Designing a minibinder for a Pleurotus bZIP domain-containing protein

The starting design is an 81-residue helical minibinder lying across two regions of its target, a bZIP domain-containing protein from Pleurotus. Every structure and outcome here is computed, and none rests on a binding measurement.

Target sequence: MGRGRPRLYATPEEKAAANRAKSMRSYYKKRSKLNTNRERRYRAERSKPTILPGATKDTSKMTPLVISTSTSPRRKLISLRVEPTDVAGWMTLVDHTDTDFRLLTGDSTRRLLEFLYKRYTETNHSDTFKDTTIEVQALYKTIKRCEHALLQLCGVAKEFRAAEALGKQIHQALLCLEEVSLYASIGKAEIREAHDAGELIHQSIPY

Starting binder: SAEVVKRIHKELLRYYKERFEVISEYIRSFGEENAEEGAELMSLFSGVSSDEDIREIIDSLDDRELGVLIWYAVQYLESQQ

A model of the two together, with the target as the first chain:
Amino acid sequence: MGRGRPRLYATPEEKAAANRAKSMRSYYKKRSKLNTNRERRYRAERSKPTILPGATKDTSKMTPLVISTSTSPRRKLISLRVEPTDVAGWMTLVDHTDTDFRLLTGDSTRRLLEFLYKRYTETNHSDTFKDTTIEVQALYKTIKRCEHALLQLCGVAKEFRAAEALGKQIHQALLCLEEVSLYASIGKAEIREAHDAGELIHQSIPY
Amino acid sequence: SAEVVKRIHKELLRYYKERFEVISEYIRSFGEENAEEGAELMSLFSGVSSDEDIREIIDSLDDRELGVLIWYAVQYLESQQ
């Protein structure tokens, strides 16, 4: 004759384990439903009419647009996204991007991030990183266009490699800004904890 | 429920740091059209009582799903301010 127990959950640990098992069974049910819903959305999107005006953000599709003005041509070139047509023109844009990036960062990504972190902790403004992130995103978009164009025009050559090296530096700054922004969305205590522990990406970068 | 979302977001950041370049590229690509997917992924944590269970669920997600979930958690927390 087998032993009967009136209750299955005799200790806090056994009760916790039973709760975890129930939660995981619920998770697998929800996961299956989520996959079904995803498939349904995919089919619905494929049946939609084609393209709305101005919806694409594919920067490789920003075709060459030659705009000439009589004002400040160099500034208008950058401002109007006028596309160079030769290697020398693209390298001029690389050099301008480099200059703008060095001015923005003060020649040190780590120093920029420490300055912004200090300002964030002193003001508690959740948007402290946003304007700088937007500026670095724009520089990153520009340098990726240069990399693509130089690769098409002259292959893996000195010009492409110079653009690629700058692109890596700008990308590193962007990643640092994105990380601190993610911590800031939790709260000040969380970013301070990470900073005190030396765990933020920019803290590993030489000054 | 903002407190629950903060707990989940904190655990997500532990995973983010190991693969941050790939996940950051995904996060940059998301917008309002991903909100439904983000909410559905967040619902996987319904009824979860421990950080261990949160980690188990996160371990089952791929880099894109982690990206959508992080993106959604940020949108949600910012909307609560």
């Amino acid at each position: 004759m087998g032993r009967g127990r009136p209750r299955l959950y005799a200790t806090p640990e056994e009760k916790a384990a039973a709760n975890r098992a129930k939660s995981m069974r619920s998770y697998y049910k929800k996961r299956s439903k989520l996959n079904t819903n995803r498939e349904r959305r995919y089919r619905a999107e494929r049946s939609k009419p084609t393209i709305l005006p101005g919806a694409t953000k594919d920067t490789s599709k920003m075709t060459p647009l030659v705009i000439s003005t009589s004002t400040s041509p160099r500034r208008k070139l950058i401002s109007l996204r006028v596309e160079p047509t030769d290697v020398a023109g693209w390298m001029t844009l690389v050099d301008h991007t480099d200059t703008d990036f060095r001015l923005l960062t003060g020649d040190s990504t780590r120093r920029l991030l420490e300055f912004l972190y200090k300002r964030y902790t002193e003001t508690n403004h959740s948007d402290t990183f946003k304007d700088t992130t937007i500026e670095v995103q724009a520089l990153y978009k520009t340098i990726k266009r240069c990399e693509h164009a130089l690769l098409q025009l002259c292959g893996v050559a000195k010009e492409f490699r110079a653009a690629e090296a700058l692109g890596k530096q700008i990308h590193q700054a962007l990643l640092c800004l994105e990380e601190v922004s993610l911590y800031a969305s939790i709260g000040k205590a969380e970013i301070r904890e990470a900073h005190d522990a030396g765990e933020l990406i920019h803290q590993s970068i030489p000054y | 429920s903002a407190e629950v979302v903060k707990r989940i977001h904190k655990e997500l950041l532990r995973y983010y740091k190991e693969r941050f370049e790939v996940i950051s590229e995904y996060i940059r690509s998301f917008g309002e059209e991903n909100a439904e997917e983000g909410a559905e992924l967040m619902s996987l944590f319904s009824g979860v009582s421990s950080d261990e269970d949160i980690r188990e669920i996160i371990d089952s997600l791929d880099d894109r799903e982690l990206g959508v979930l992080i993106w959604y958690a940020v949108q949600y927390l910012e909307s609560q301010q």

Binder helices 1 and 2 cover a hydrophobic, partly acidic patch that includes target Leu175, Glu178, Leu182 and Ile186. Helices 3 and 4 and the start of helix 5 meet a basic target helix carrying Tyr27, Lys30, Arg31, Arg38 and Arg41. Substitutions are always in the binder, and each candidate is compared with the parent sequence, the best design up to that point.

The first candidate is Glu52→Pro, at a helix 4 position with no steady target contact. The binder is predicted to lose affinity. Proline makes no lasting contact either, so the cost may lie in its constraint on the backbone.

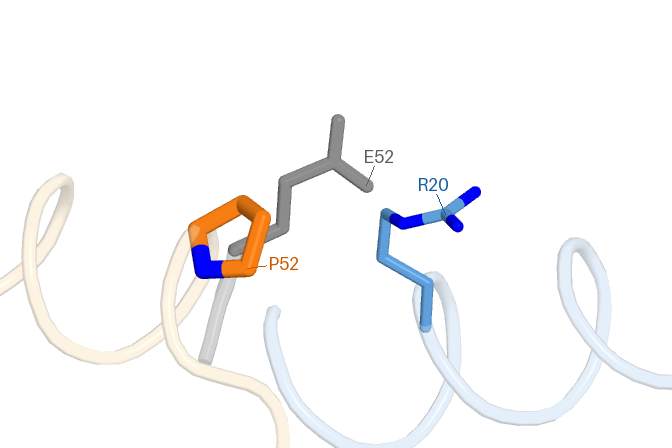
Glu52→Pro near target Arg20, with the old side chain gray, the new one orange and target residues blue. Throughout, dashed lines are the polar contacts of just the one model drawn; a bond that most other predictions lack is treated as absent in the text.

In Arg28→Glu/Val74→Arg, the original helix 2 arginine hydrogen-bonds to target His171, packs on Leu174 and forms a salt bridge with Glu178, while the helix 5 valine rests on Ser185. The pair sharply weakens predicted affinity, and no reliable bound structure emerges. An acid facing Glu178 is a plausible cause, though Arg74 may contribute.

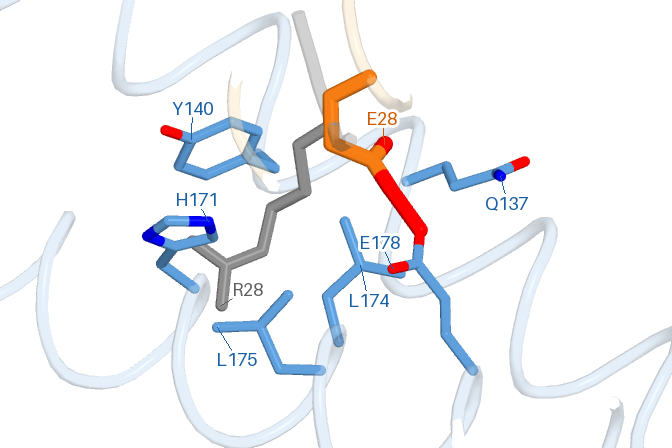
Arg28→Glu with target His171, Leu174 and Glu178.

Glu52→Arg/Ile70→His changes the noncontacting position again, along with a helix 5 isoleucine that lies against target Leu182. The interface is likely far worse, with the binder's placement uncertain. Polar histidine may suit that leucine poorly, but the two effects cannot be separated.

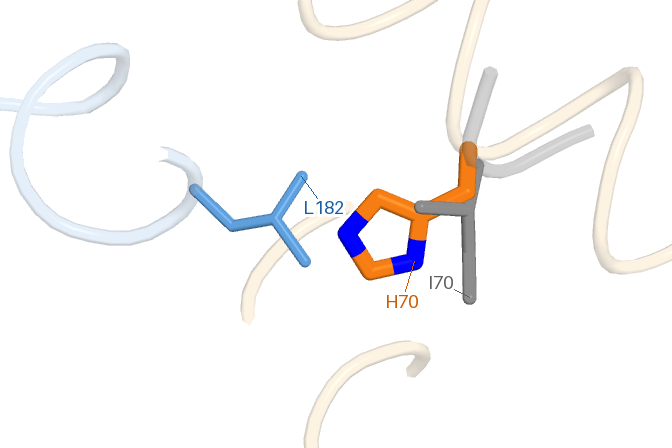
Ile70→His beside target Leu182.

Lys6→Val replaces a helix 1 residue that only grazes target Ile186. A large loss in affinity is predicted, and the binder has no dependable pose. So slight a contact does not explain this.

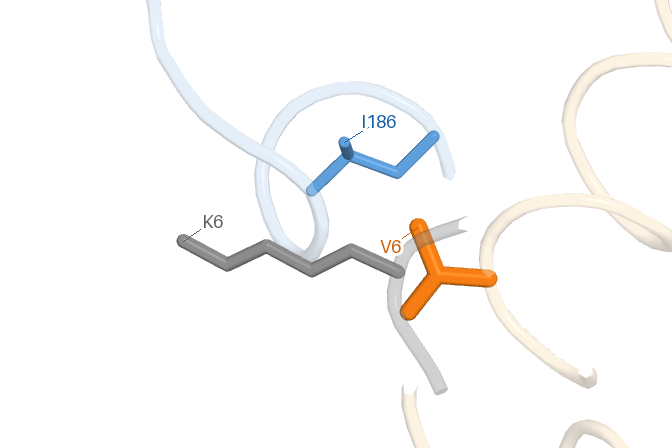
Lys6→Val near target Ile186, with the variant laid onto the parent's pose.

In Phe20→Arg/Ser60→Glu, the helix 2 phenylalanine packs on target Leu175 and Ile201, and the helix 4 serine hydrogen-bonds to Tyr27. The pair improves predicted affinity and becomes the parent sequence. Binder Arg20 keeps the Ile201 contact, while Glu60 reaches Met24, hydrogen-bonds to Tyr28 and makes a backbone hydrogen bond with Arg31. Each new charge complements its region of the target, so either could be helping.

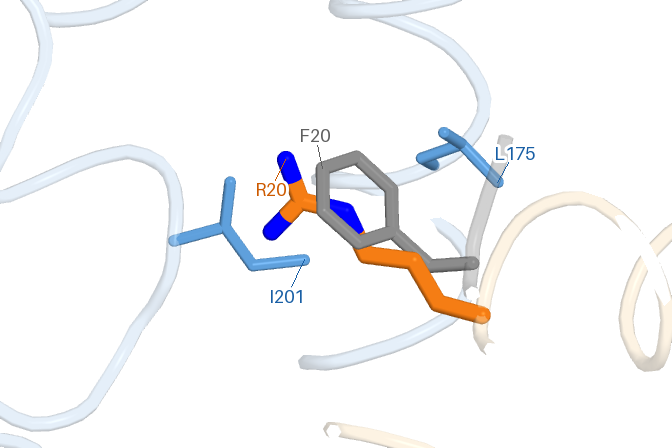
Phe20→Arg with target Leu175 and Ile201.

Glu60→Gln alters the residue now touching target Met24, Tyr28 and Arg31. The interface is likely on a par with the parent's, and Glu60 stays. Glutamine retains only the Met24 packing, suggesting that the charge and hydrogen bonds add little.

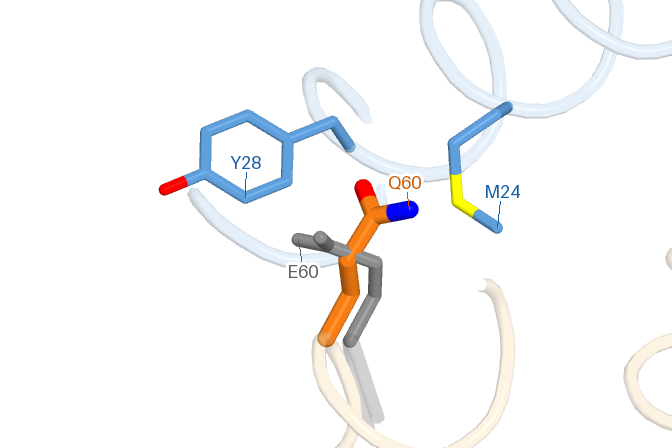
Glu60→Gln with target Met24 and Tyr28.

Ser24→Glu/Glu25→Leu changes neighbors in helix 2: the serine hydrogen-bonds to target Glu178, and the glutamate brushes Tyr140. Predicted affinity falls far below the parent's. The binder shifts, with Glu24 bonding to His171 instead and Leu25 finding no steady partner. Repulsion between Glu24 and target Glu178 may be responsible.

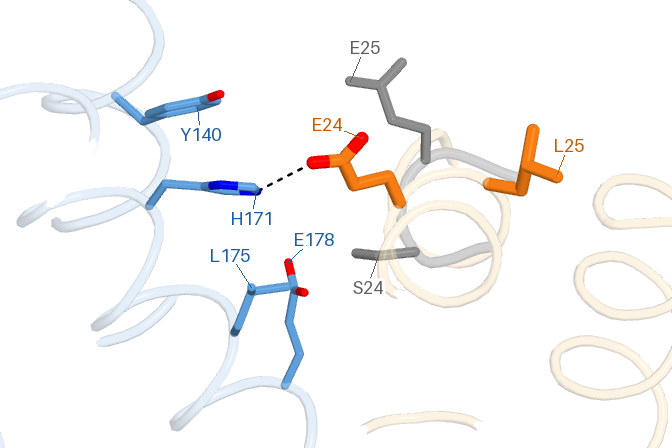
Ser24→Glu/Glu25→Leu with target Tyr140, His171 and Glu178.

In Leu13→Phe/Leu44→Val, the helix 1 leucine sits against target Leu182, Tyr183 and Ile186, and the helix 3 leucine against Ser23 and Tyr27. The change weakens predicted affinity. Phe13 keeps the same partners, while the shorter Val44 reaches only Tyr27. Both remain hydrophobic, so shape may be the issue.

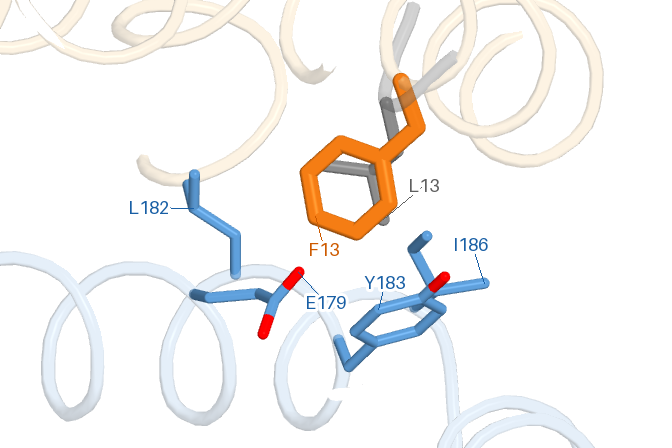
Leu13→Phe with target Leu182, Tyr183 and Ile186.

Asn34→Glu changes a helix 3 residue that has no stable contact with the target. The interface is likely better, and this becomes the parent sequence. Glu34 forms a salt bridge with target Arg41, and the added negative charge probably suits that whole basic helix.

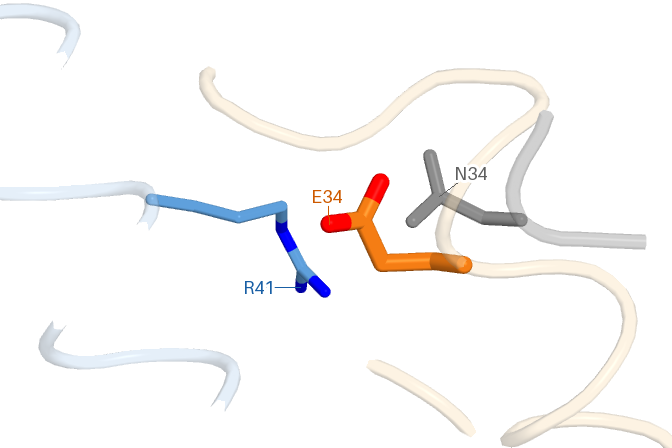
Asn34→Glu beside target Arg41.

In Tyr16→Met/Leu61→Met, the helix 1 tyrosine packs on target Glu179 and Leu182, and the loop leucine lightly touches Met24 and Tyr27. The binder is expected to lose much of its affinity. The pose moves, Met16 holds no steady contact and Met61 merely skims Arg31. Losing the broad aromatic face at position 16 is a plausible reason.

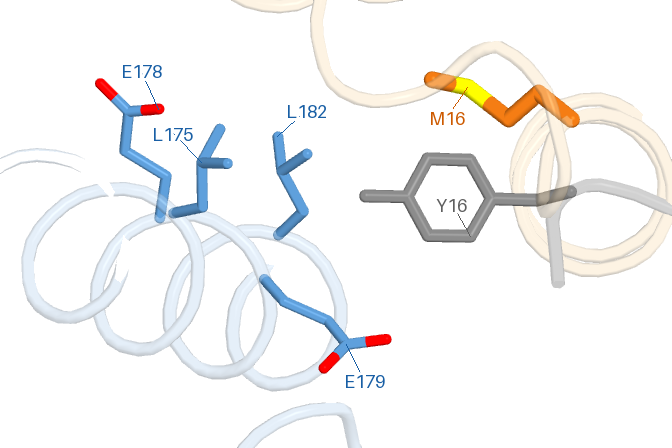
Tyr16→Met with target Glu179 and Leu182.

Arg28→Ser/Glu65→Ser removes the arginine that engages target His171, Leu174 and Glu178, plus a helix 5 glutamate that contacts Tyr27 and pairs with Arg31. This greatly weakens predicted affinity. In a shifted pose, Ser65 hydrogen-bonds to Tyr27 and Arg31, but Ser28 loses its hold on the target. Giving up both salt bridges probably costs more than the new contacts return.

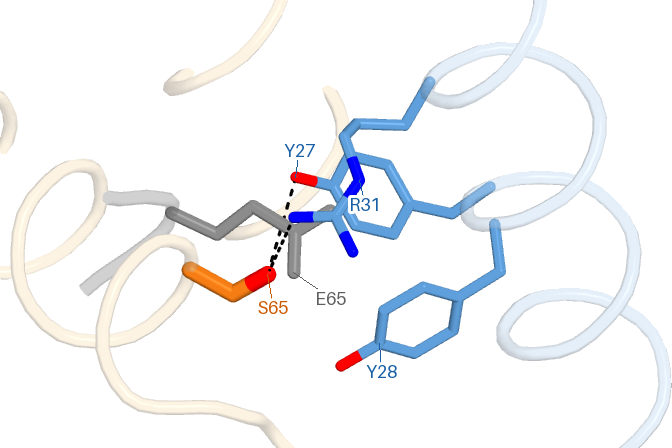
Glu65→Ser with target Tyr27 and Arg31.

In Glu33→Arg/Arg64→Glu, the helix 3 glutamate forms a salt bridge with target Lys61, while the helix 5 arginine sits close to the like charges of Arg38 and Arg41. The interface is likely far worse. Glu64 does pair with both target arginines, but Arg33 has no steady partner, and binder Glu56 loses its bridge to target Arg20. The losses apparently outweigh the new pairings; Arg64→Glu alone is untested.

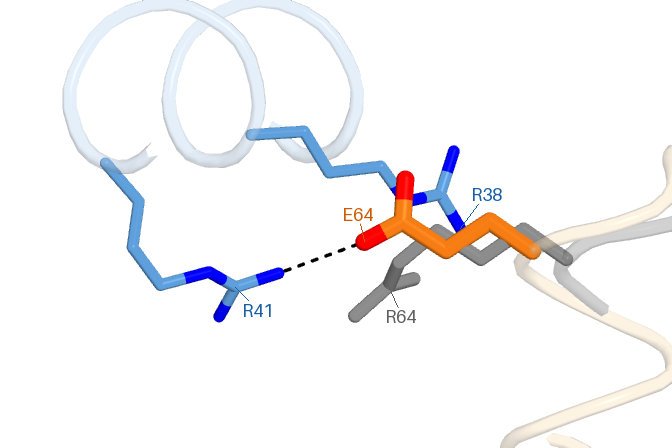
Arg64→Glu with target Arg38 and Arg41.

Lys17→Trp/Glu40→Asp involves two salt bridges, from helix 1 to target Glu199 and from helix 3 to target Lys30. A steep drop in affinity is predicted, with no trustworthy pose. Tryptophan cannot supply the positive charge, and aspartate may be too short to reach.

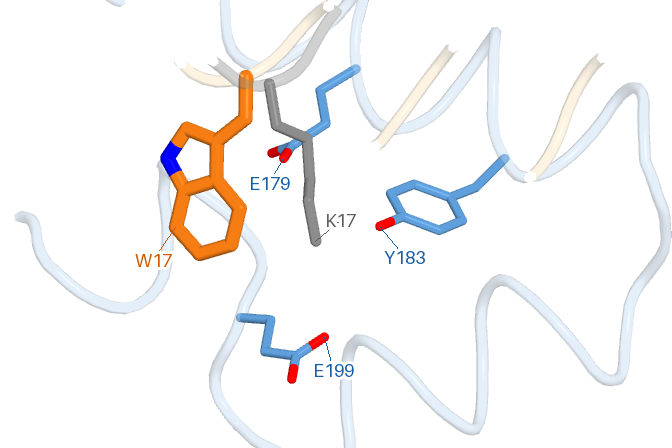
Lys17→Trp with target Glu179, Tyr183 and Glu199.

In Arg20→Tyr/Glu60→Val, the arginine now pairs with target Glu179, bonds to the Glu199 backbone and packs on Ile201, while the glutamate contacts Met24 and Tyr28. The change lowers predicted affinity. Tyr20 packs on Leu175 and Ile201 without the polar contacts, and Val60 makes only a backbone hydrogen bond with Arg31. Since glutamine is tolerated at 60, the loss may reflect the missing arginine or valine's shorter reach.

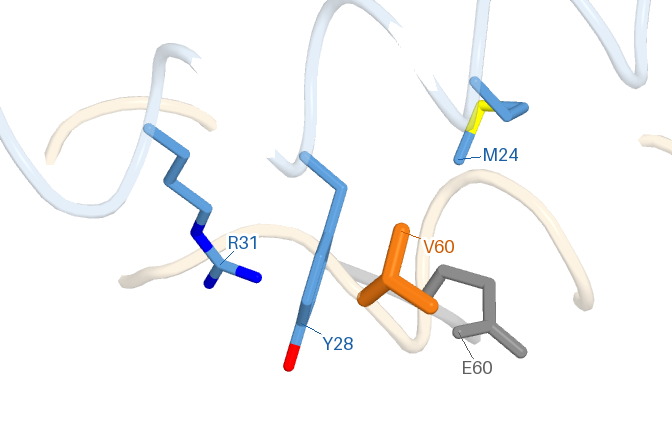
Glu60→Val with target Met24, Tyr28 and Arg31.

His9→Leu/Tyr16→Trp changes two helix 1 residues. The histidine hydrogen-bonds to target Ser185 and the Leu182 backbone and touches Ile186; the tyrosine lies on Glu179 and Leu182. The interface is likely better, and the pair is carried forward. Leu9 keeps only the Ile186 contact, while Trp16 extends its packing to Ile201. The binder shifts, and Lys17 trades its salt bridge with Glu199 for one with Glu179. Broader hydrophobic coverage may explain the gain, though neither substitution is tested alone.

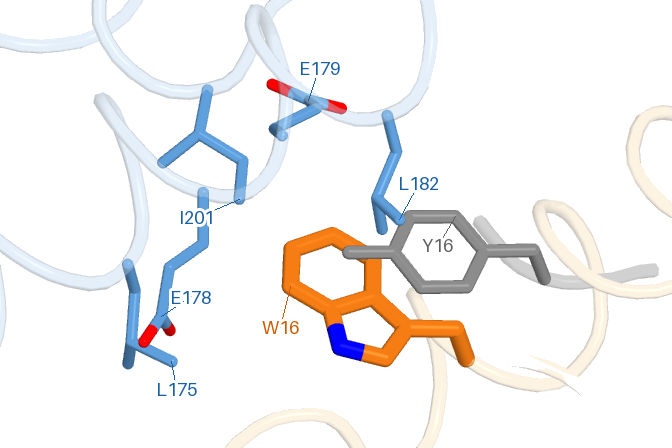
Tyr16→Trp with target Glu179, Leu182 and Ile201.

Ser24→Thr adds a methyl group to the helix 2 residue that hydrogen-bonds to target Glu178. A large loss in affinity is predicted. Thr24 only grazes Leu175 and Glu178, the pose shifts, and binder Lys6 and Lys17 lose polar contacts. As with glutamate here, a side chain larger than serine seems to fit poorly.

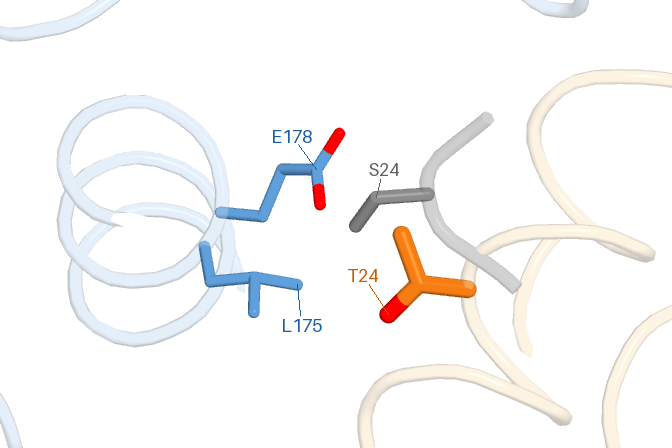
Ser24→Thr with target Leu175 and Glu178.

The best design carries His9→Leu/Tyr16→Trp/Phe20→Arg/Asn34→Glu/Ser60→Glu. Its interface is confidently modelled and predicted to be far better than the starting one.

Final binder: SAEVVKRILKELLRYWKERREVISEYIRSFGEEEAEEGAELMSLFSGVSSDEDIREIIDELDDRELGVLIWYAVQYLESQQ

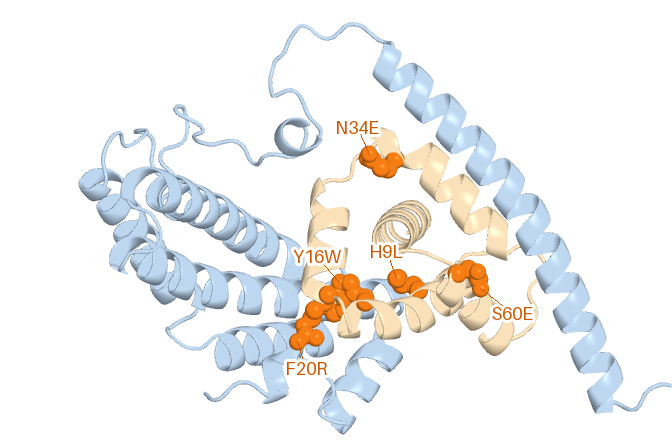
The final complex, with the target pale blue, the binder pale orange and side chains that differ from the start as orange spheres.

On the hydrophobic patch, the predictions favor leucines at binder positions 9 and 13 and a large aromatic at 16, covering target Leu182, Ile186 and Ile201. Around these they favor Lys17 and Arg28 paired with target Glu179 and Glu178, arginine at 20, a small serine at 24, and keeping Lys6.

Against the basic helix, they favor Leu44 on target Tyr27 and a generally acidic binder surface. In the final model, binder Glu36, Glu37, Glu40 and Glu65 make the salt bridges there, rather than Glu34, and Glu33 pairs with target Lys61 beyond it. Position 60 accepts glutamate or glutamine. The predictions argue against proline at 52, enlarging Ser24, and removing or reversing charges that already have partners, although that last lesson comes from paired substitutions.